# A nanobody against the strand face of a DUF4783 domain

An arginine sits amid the strands of this site, with hydrophobic side chains on one side and acidic ones nearby. The target is a DUF4783 domain-containing protein from a Cytophagales bacterium, possibly just one domain of it, and the binder is a nanobody. All structures and binding effects described here come from computation, and none has been measured.

Target sequence: MRMIKIIASTFVLLNITFQVLAQEEVLKNIKAGFKSGNATVVSNHLSTRVEFALESDKKLLRKEKAALVLQDFFLVNKPKDFQLLHQGASKEGLKFYIGEYISVSGTHRVLIYLRKSLIEKIDISKE

Starting nanobody: QVQLQESGGGLVQPGGSLRLSCAASGTIRRSSSMGWYRQAPGKERELVASIQGNDTPVYAESVEGRFTISRDNVKNTLYLQMNSLKPEDTAMYYCRDFKSKSWGQGTQVTVSS

Numbering runs sequentially along each chain and follows no antibody scheme. The arginine is target R109, and binder S33, Q52 and F98 initially pack against it. Binder L47 and V58 rest on target F96, while binder N54 and T56 hydrogen-bond to target D123. Each candidate carries substitutions in the nanobody and is compared with the reference, the best design so far.

## CDR1 and CDR2 against the strands

S33->W + V58->W is predicted to weaken binding sharply. In the reference, binder S33 packs on target R109 and binder V58 on target F96 and L111, but the candidate has no reliable placement. Tryptophan may be too bulky at either position, and the pair cannot tell us which.

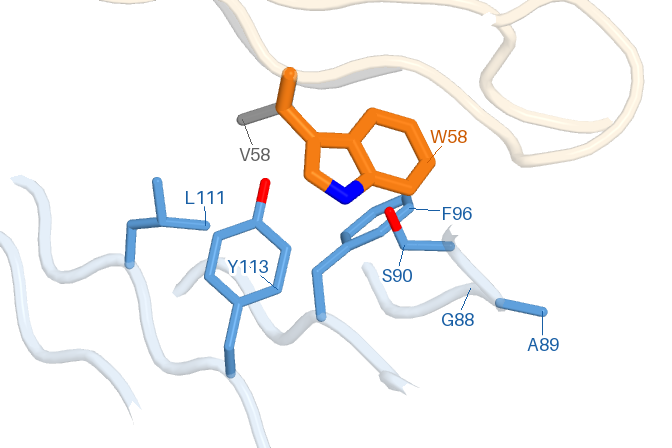
V58->W laid onto the earlier pose near target F96, L111 and Y113, with the old side chain gray, the new one orange and target residues blue. Dashes in these pictures mark polar contacts in a single prediction; some don't hold up in repeat predictions, and the text doesn't count them.

Y59->N is expected to reduce affinity. The CDR2 tyrosine only grazes target A89, S90 and F96, yet with asparagine the binding pose becomes uncertain. Such light contacts do not explain the loss.

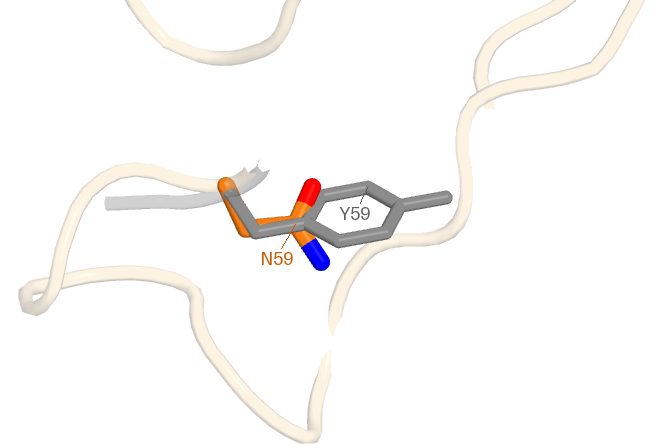
Y59->N, with no target residue close enough to draw.

S32->L + Y59->Q is predicted to be neutral. Binder L32 gives up the serine's faint contact with target E127, Q59 brushes the same residues as the tyrosine, and binder Q52 gains packing on target L111. An aromatic ring at 59 therefore seems dispensable, at least in this combination.

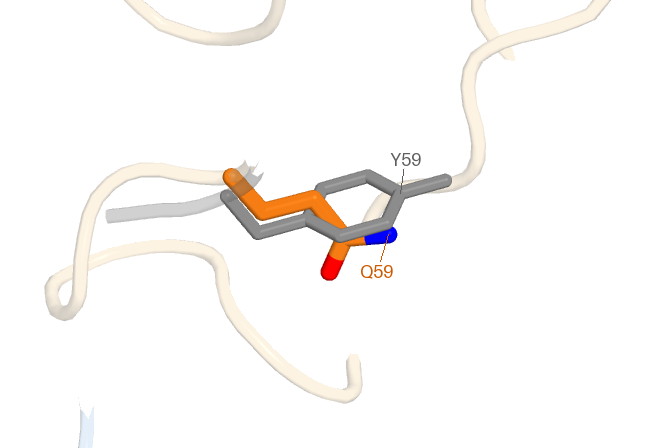
Y59->Q, with no target residue within drawing range.

M34->R is predicted to strengthen binding and becomes the reference. Neither side chain at this CDR1 position contacts the target consistently, although the backbone of binder E64 gains a hydrogen bond to target K91. The benefit is presumably indirect, and the contacts leave its cause open.

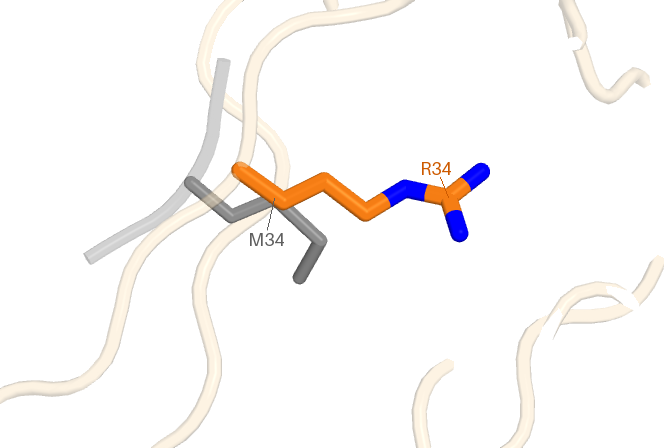
M34->R, with no target residue near enough to show.

## Around target R109 and E127

For S33->R, the prediction is a large loss of affinity. In the current reference, the serine packs on target R109 and hydrogen-bonds to both it and target E127. The arginine variant finds no dependable pose, plausibly because a long, positive side chain crowds and repels R109.

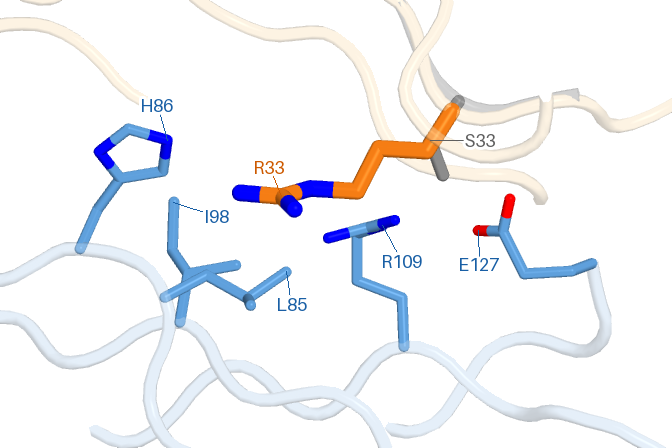
S33->R laid onto the earlier pose, near target I98, R109 and E127.

S50->E is predicted to be strongly deleterious. The CDR2 serine lies lightly against target I98, whereas glutamate forms a salt bridge with target R109. Meanwhile, binder Q52 loses hydrogen bonds to the R109 backbone and target D123, and the binder N54 backbone loses its bond to target S125. The new ion pair apparently costs more in neighboring contacts than it returns.

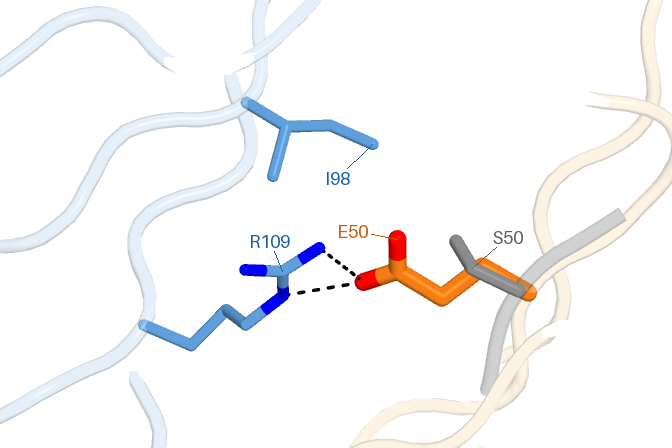
S50->E beside target I98 and R109.

With R29->L, binding is predicted to weaken. The CDR1 arginine hydrogen-bonds to the backbone of target E127, while leucine makes no lasting contact. Its side chain has no hydrogen-bond donor, which may account for the loss.

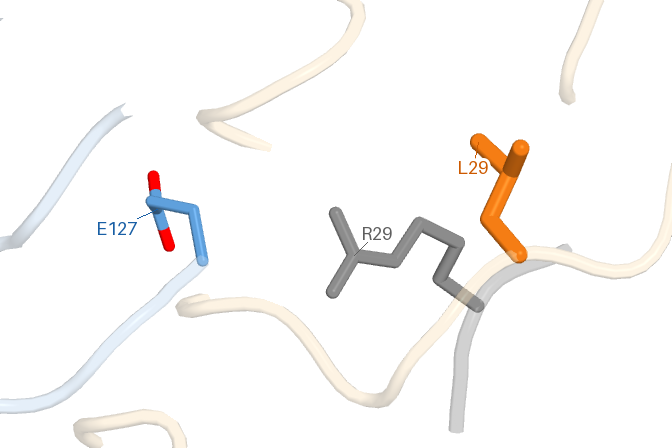
R29->L near target E127.

S33->E is expected to reduce affinity greatly. The serine's bonds to target R109 and E127 give way to an unresolved pose. Glutamate could complement R109 but would also approach the acidic E127. Since both charges fare badly here, size may matter more than sign.

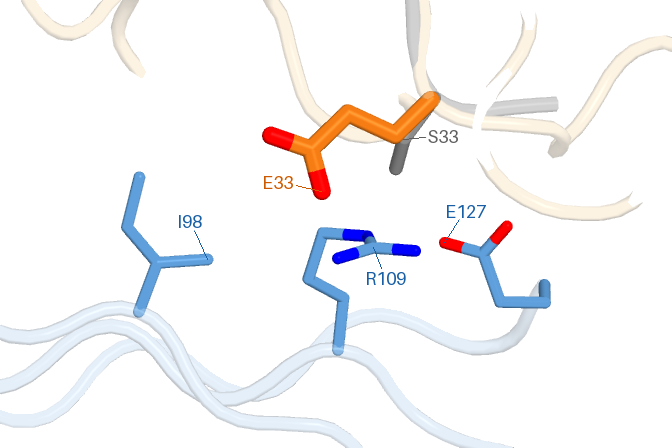
S33->E laid onto the earlier pose, near target I98, R109 and E127.

## CDR3 and its neighboring loops

K99->R is expected to enhance affinity and is carried forward. The CDR3 lysine hardly reaches target E127, whereas arginine packs against it, as binder S31 now does too. Binder S33 loses its packing on target R109, and binder Q52 its bond to the R109 backbone. Closer contact around the acidic E127 seems to outweigh these losses.

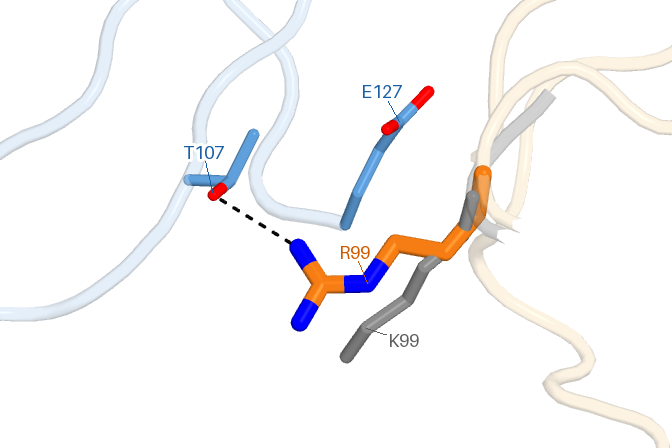
K99->R near target T107 and E127.

Q52->L + P57->L is predicted to be beneficial, and the reference takes both substitutions. Binder Q52 packs on target R109 and S125 and hydrogen-bonds to D123, while L52 trades those bonds for packing across I98, R109 and L111. Binder P57 skims target Y113, and L57 makes no stable contact.

Elsewhere, binder N54 gains a hydrogen bond to target S125, binder F98 packs on target I98, and binder R99 on target T107. Binder N54 leaves target E55, and the binder S33 backbone loses a bond to target E127. Leucine at 52 suits the nonpolar patch and the aliphatic stem of R109, but neither substitution is tested alone.

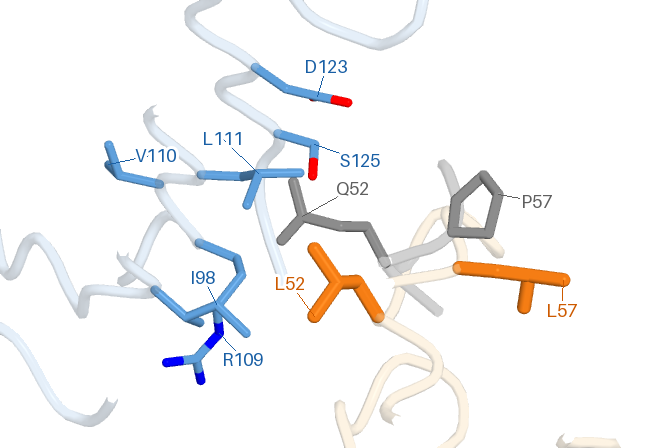
Q52->L + P57->L, with target I98, R109, L111, D123 and S125.

S32->P leaves predicted binding essentially unchanged. Neither residue holds a contact with the target. Binder R29 gains a hydrogen bond to the target E127 backbone as binder S31 loses its packing there, suggesting that CDR1 can exchange one contact for another.

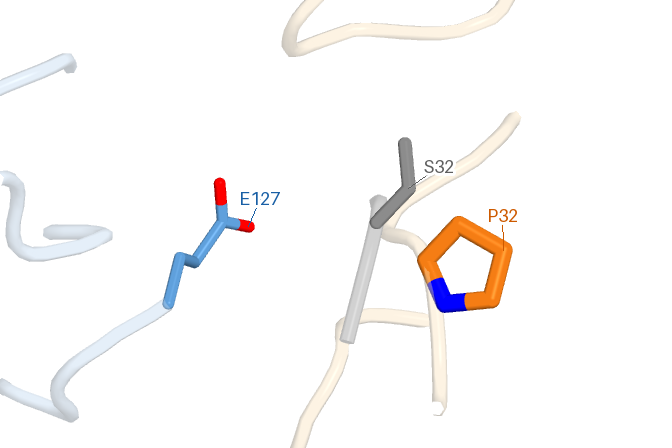
S32->P near target E127.

R99->N is predicted to be neutral, so arginine stays. Packing on target T107 is replaced by a hydrogen bond to target R109, and the backbone of binder G53 gains one to target E127. A positive charge at 99 thus appears unnecessary in this reference.

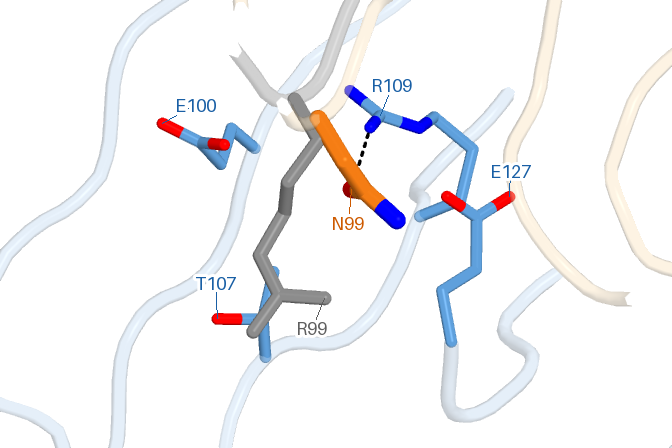
R99->N among target E100, T107, R109 and E127.

S31->I + L52->G is predicted to weaken binding substantially. Binder I31 only brushes target K126 and E127, where serine packs on E127. Binder G52 gives up the leucine's packing on target I98 and L111 and scarcely meets R109. Binder N54 loses its bond to target S125, and binder R99 leaves target T107. New hydrogen bonds from binder S33, S50 and N54 do not compensate. Removing the leucine side chain is a likely cause, though it is not isolated.

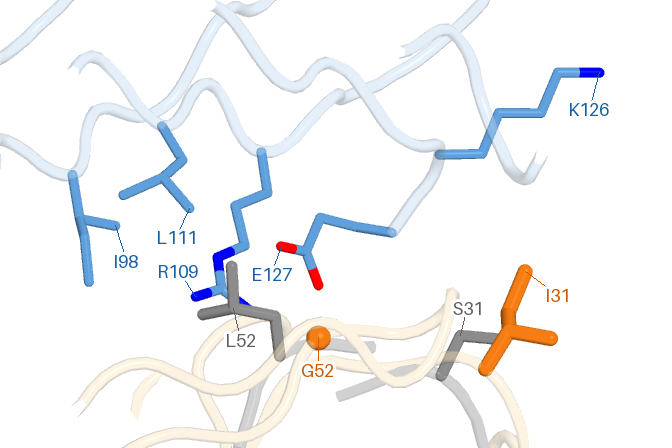
S31->I + L52->G, with target I98, R109, L111, K126 and E127.

S31->G is expected to have little effect on affinity, although packing on target E127 fades to a light touch. That contact looks expendable, which points toward position 52 in the preceding candidate without ruling out a penalty from isoleucine.

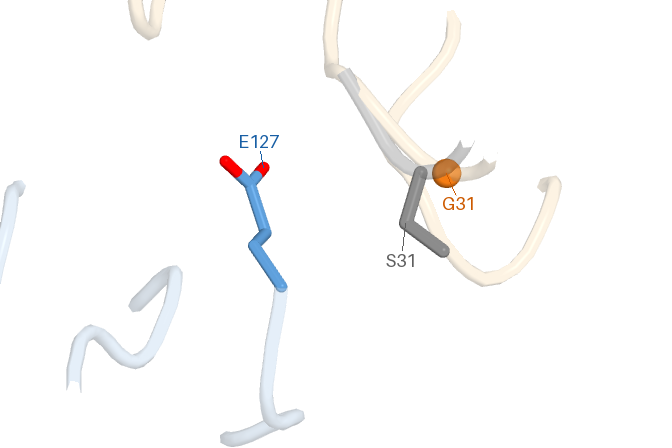
S31->G beside target E127.

## The hydrophobic patch and its rim

V58->K + R96->N is predicted to be highly deleterious. Binder V58 packs on target F96, I98 and L111, binder R96 has no persistent target contact, and the candidate cannot be placed with confidence. Burying lysine's charge in this patch would be costly, but the change at 96 may also contribute.

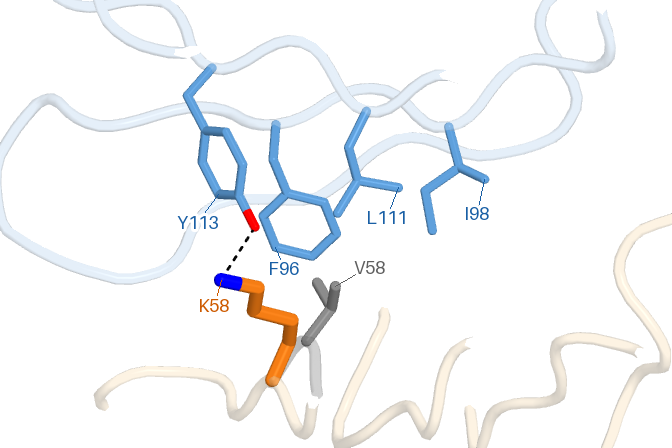
V58->K near target F96, I98, L111 and Y113.

Affinity is expected to fall with F98->Y. The binder's phenylalanine packs on target I98, whereas tyrosine packs on target H86, and binder R99 loses contact with target T107. The added hydroxyl may draw the ring away from its nonpolar partner.

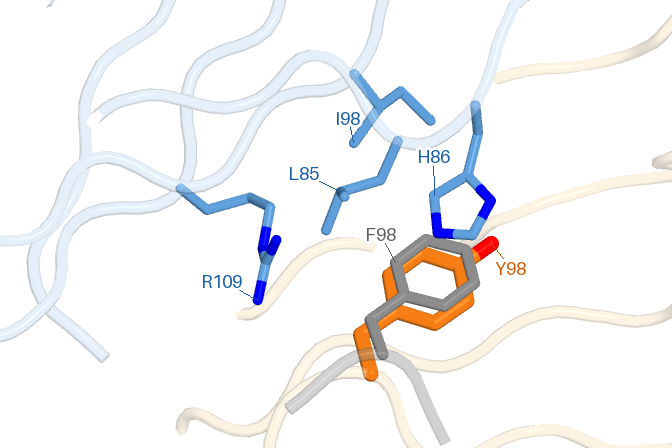
F98->Y among target L85, H86, I98 and R109.

S33->W, now on its own, is predicted to weaken binding severely. The serine hydrogen-bonds to target E127, while tryptophan leaves no trustworthy pose. This substitution could by itself explain the first candidate's result, so the effect of tryptophan at 58 remains unknown.

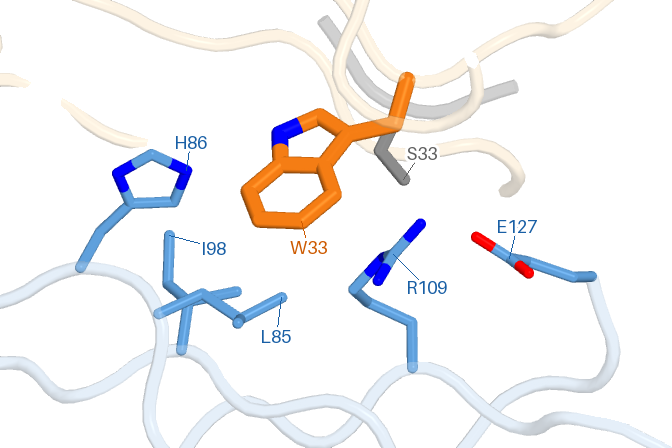
S33->W near target H86, I98, R109 and E127.

Repeated on the current reference, S33->R is again expected to reduce affinity drastically. The serine's bond to target E127 is replaced by no convincing arrangement. The intervening substitutions do not seem to have made room for a long side chain.

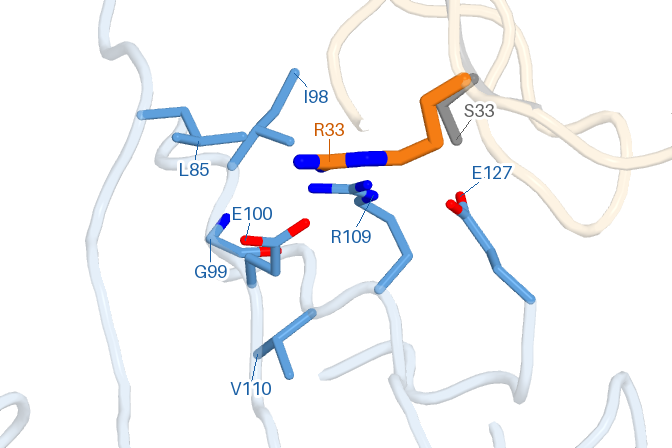
S33->R laid onto the earlier pose, near target I98, E100, R109 and E127.

V58->P is predicted to be deleterious. The pose shifts, with proline packing on target L94, F96 and Y113 while binder L57 takes over the valine's place on F96, I98 and L111. Binder S33 loses its hydrogen bond to target E127, and binder N54 its bonds to target D123 and S125. Proline's constrained backbone may realign CDR2, keeping the patch covered at the expense of these polar contacts.

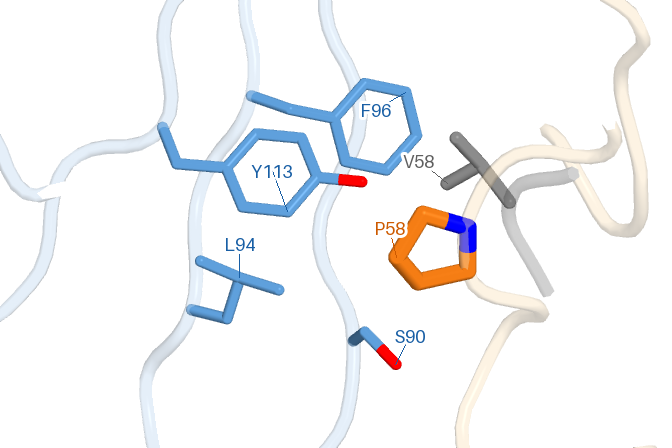
V58->P with the old binder laid onto the new pose, near target S90, L94, F96 and Y113.

## What the target asks of a binder

The best design combines M34->R + Q52->L + P57->L + K99->R. It is predicted to bind far better than the starting nanobody, and its modelled interface is confident.

Final nanobody: QVQLQESGGGLVQPGGSLRLSCAASGTIRRSSSRGWYRQAPGKERELVASILGNDTLVYAESVEGRFTISRDNVKNTLYLQMNSLKPEDTAMYYCRDFRSKSWGQGTQVTVSS

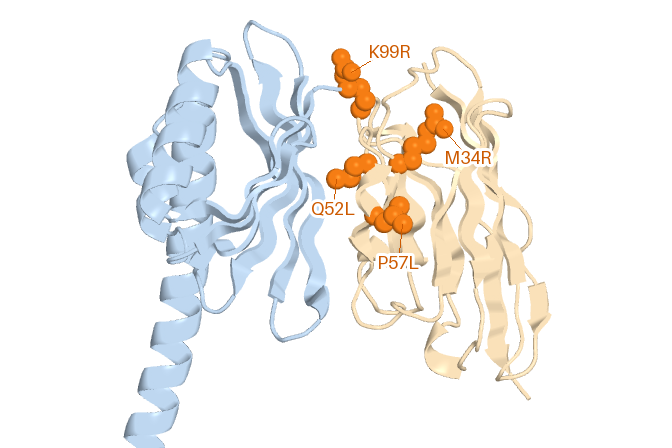
The final complex, with the target pale blue, the binder pale orange and side chains that differ from the start as orange spheres.

The predictions favor nonpolar cover over target F96, I98, L111 and the stem of R109, supplied by aliphatic binder L52 and V58 and aromatic F98. Around this core, they favor a small polar serine at binder 33 facing target E127, and retain binder N54 and T56 as hydrogen-bond partners of target D123. Binder Y37, L47, E61 and E64 add framework contacts and binder K101 pairs with target E100, though none of these is varied.

Arginine is favored at binder 29 and 34, and arginine or asparagine serves at 99. Binder positions 31 and 32 tolerate some change. The predictions argue against long or bulky side chains at 33, glutamate at 50, proline at 58, asparagine at 59 and tyrosine at 98. On evidence from paired substitutions only, they also discourage glycine at 52 and lysine at 58.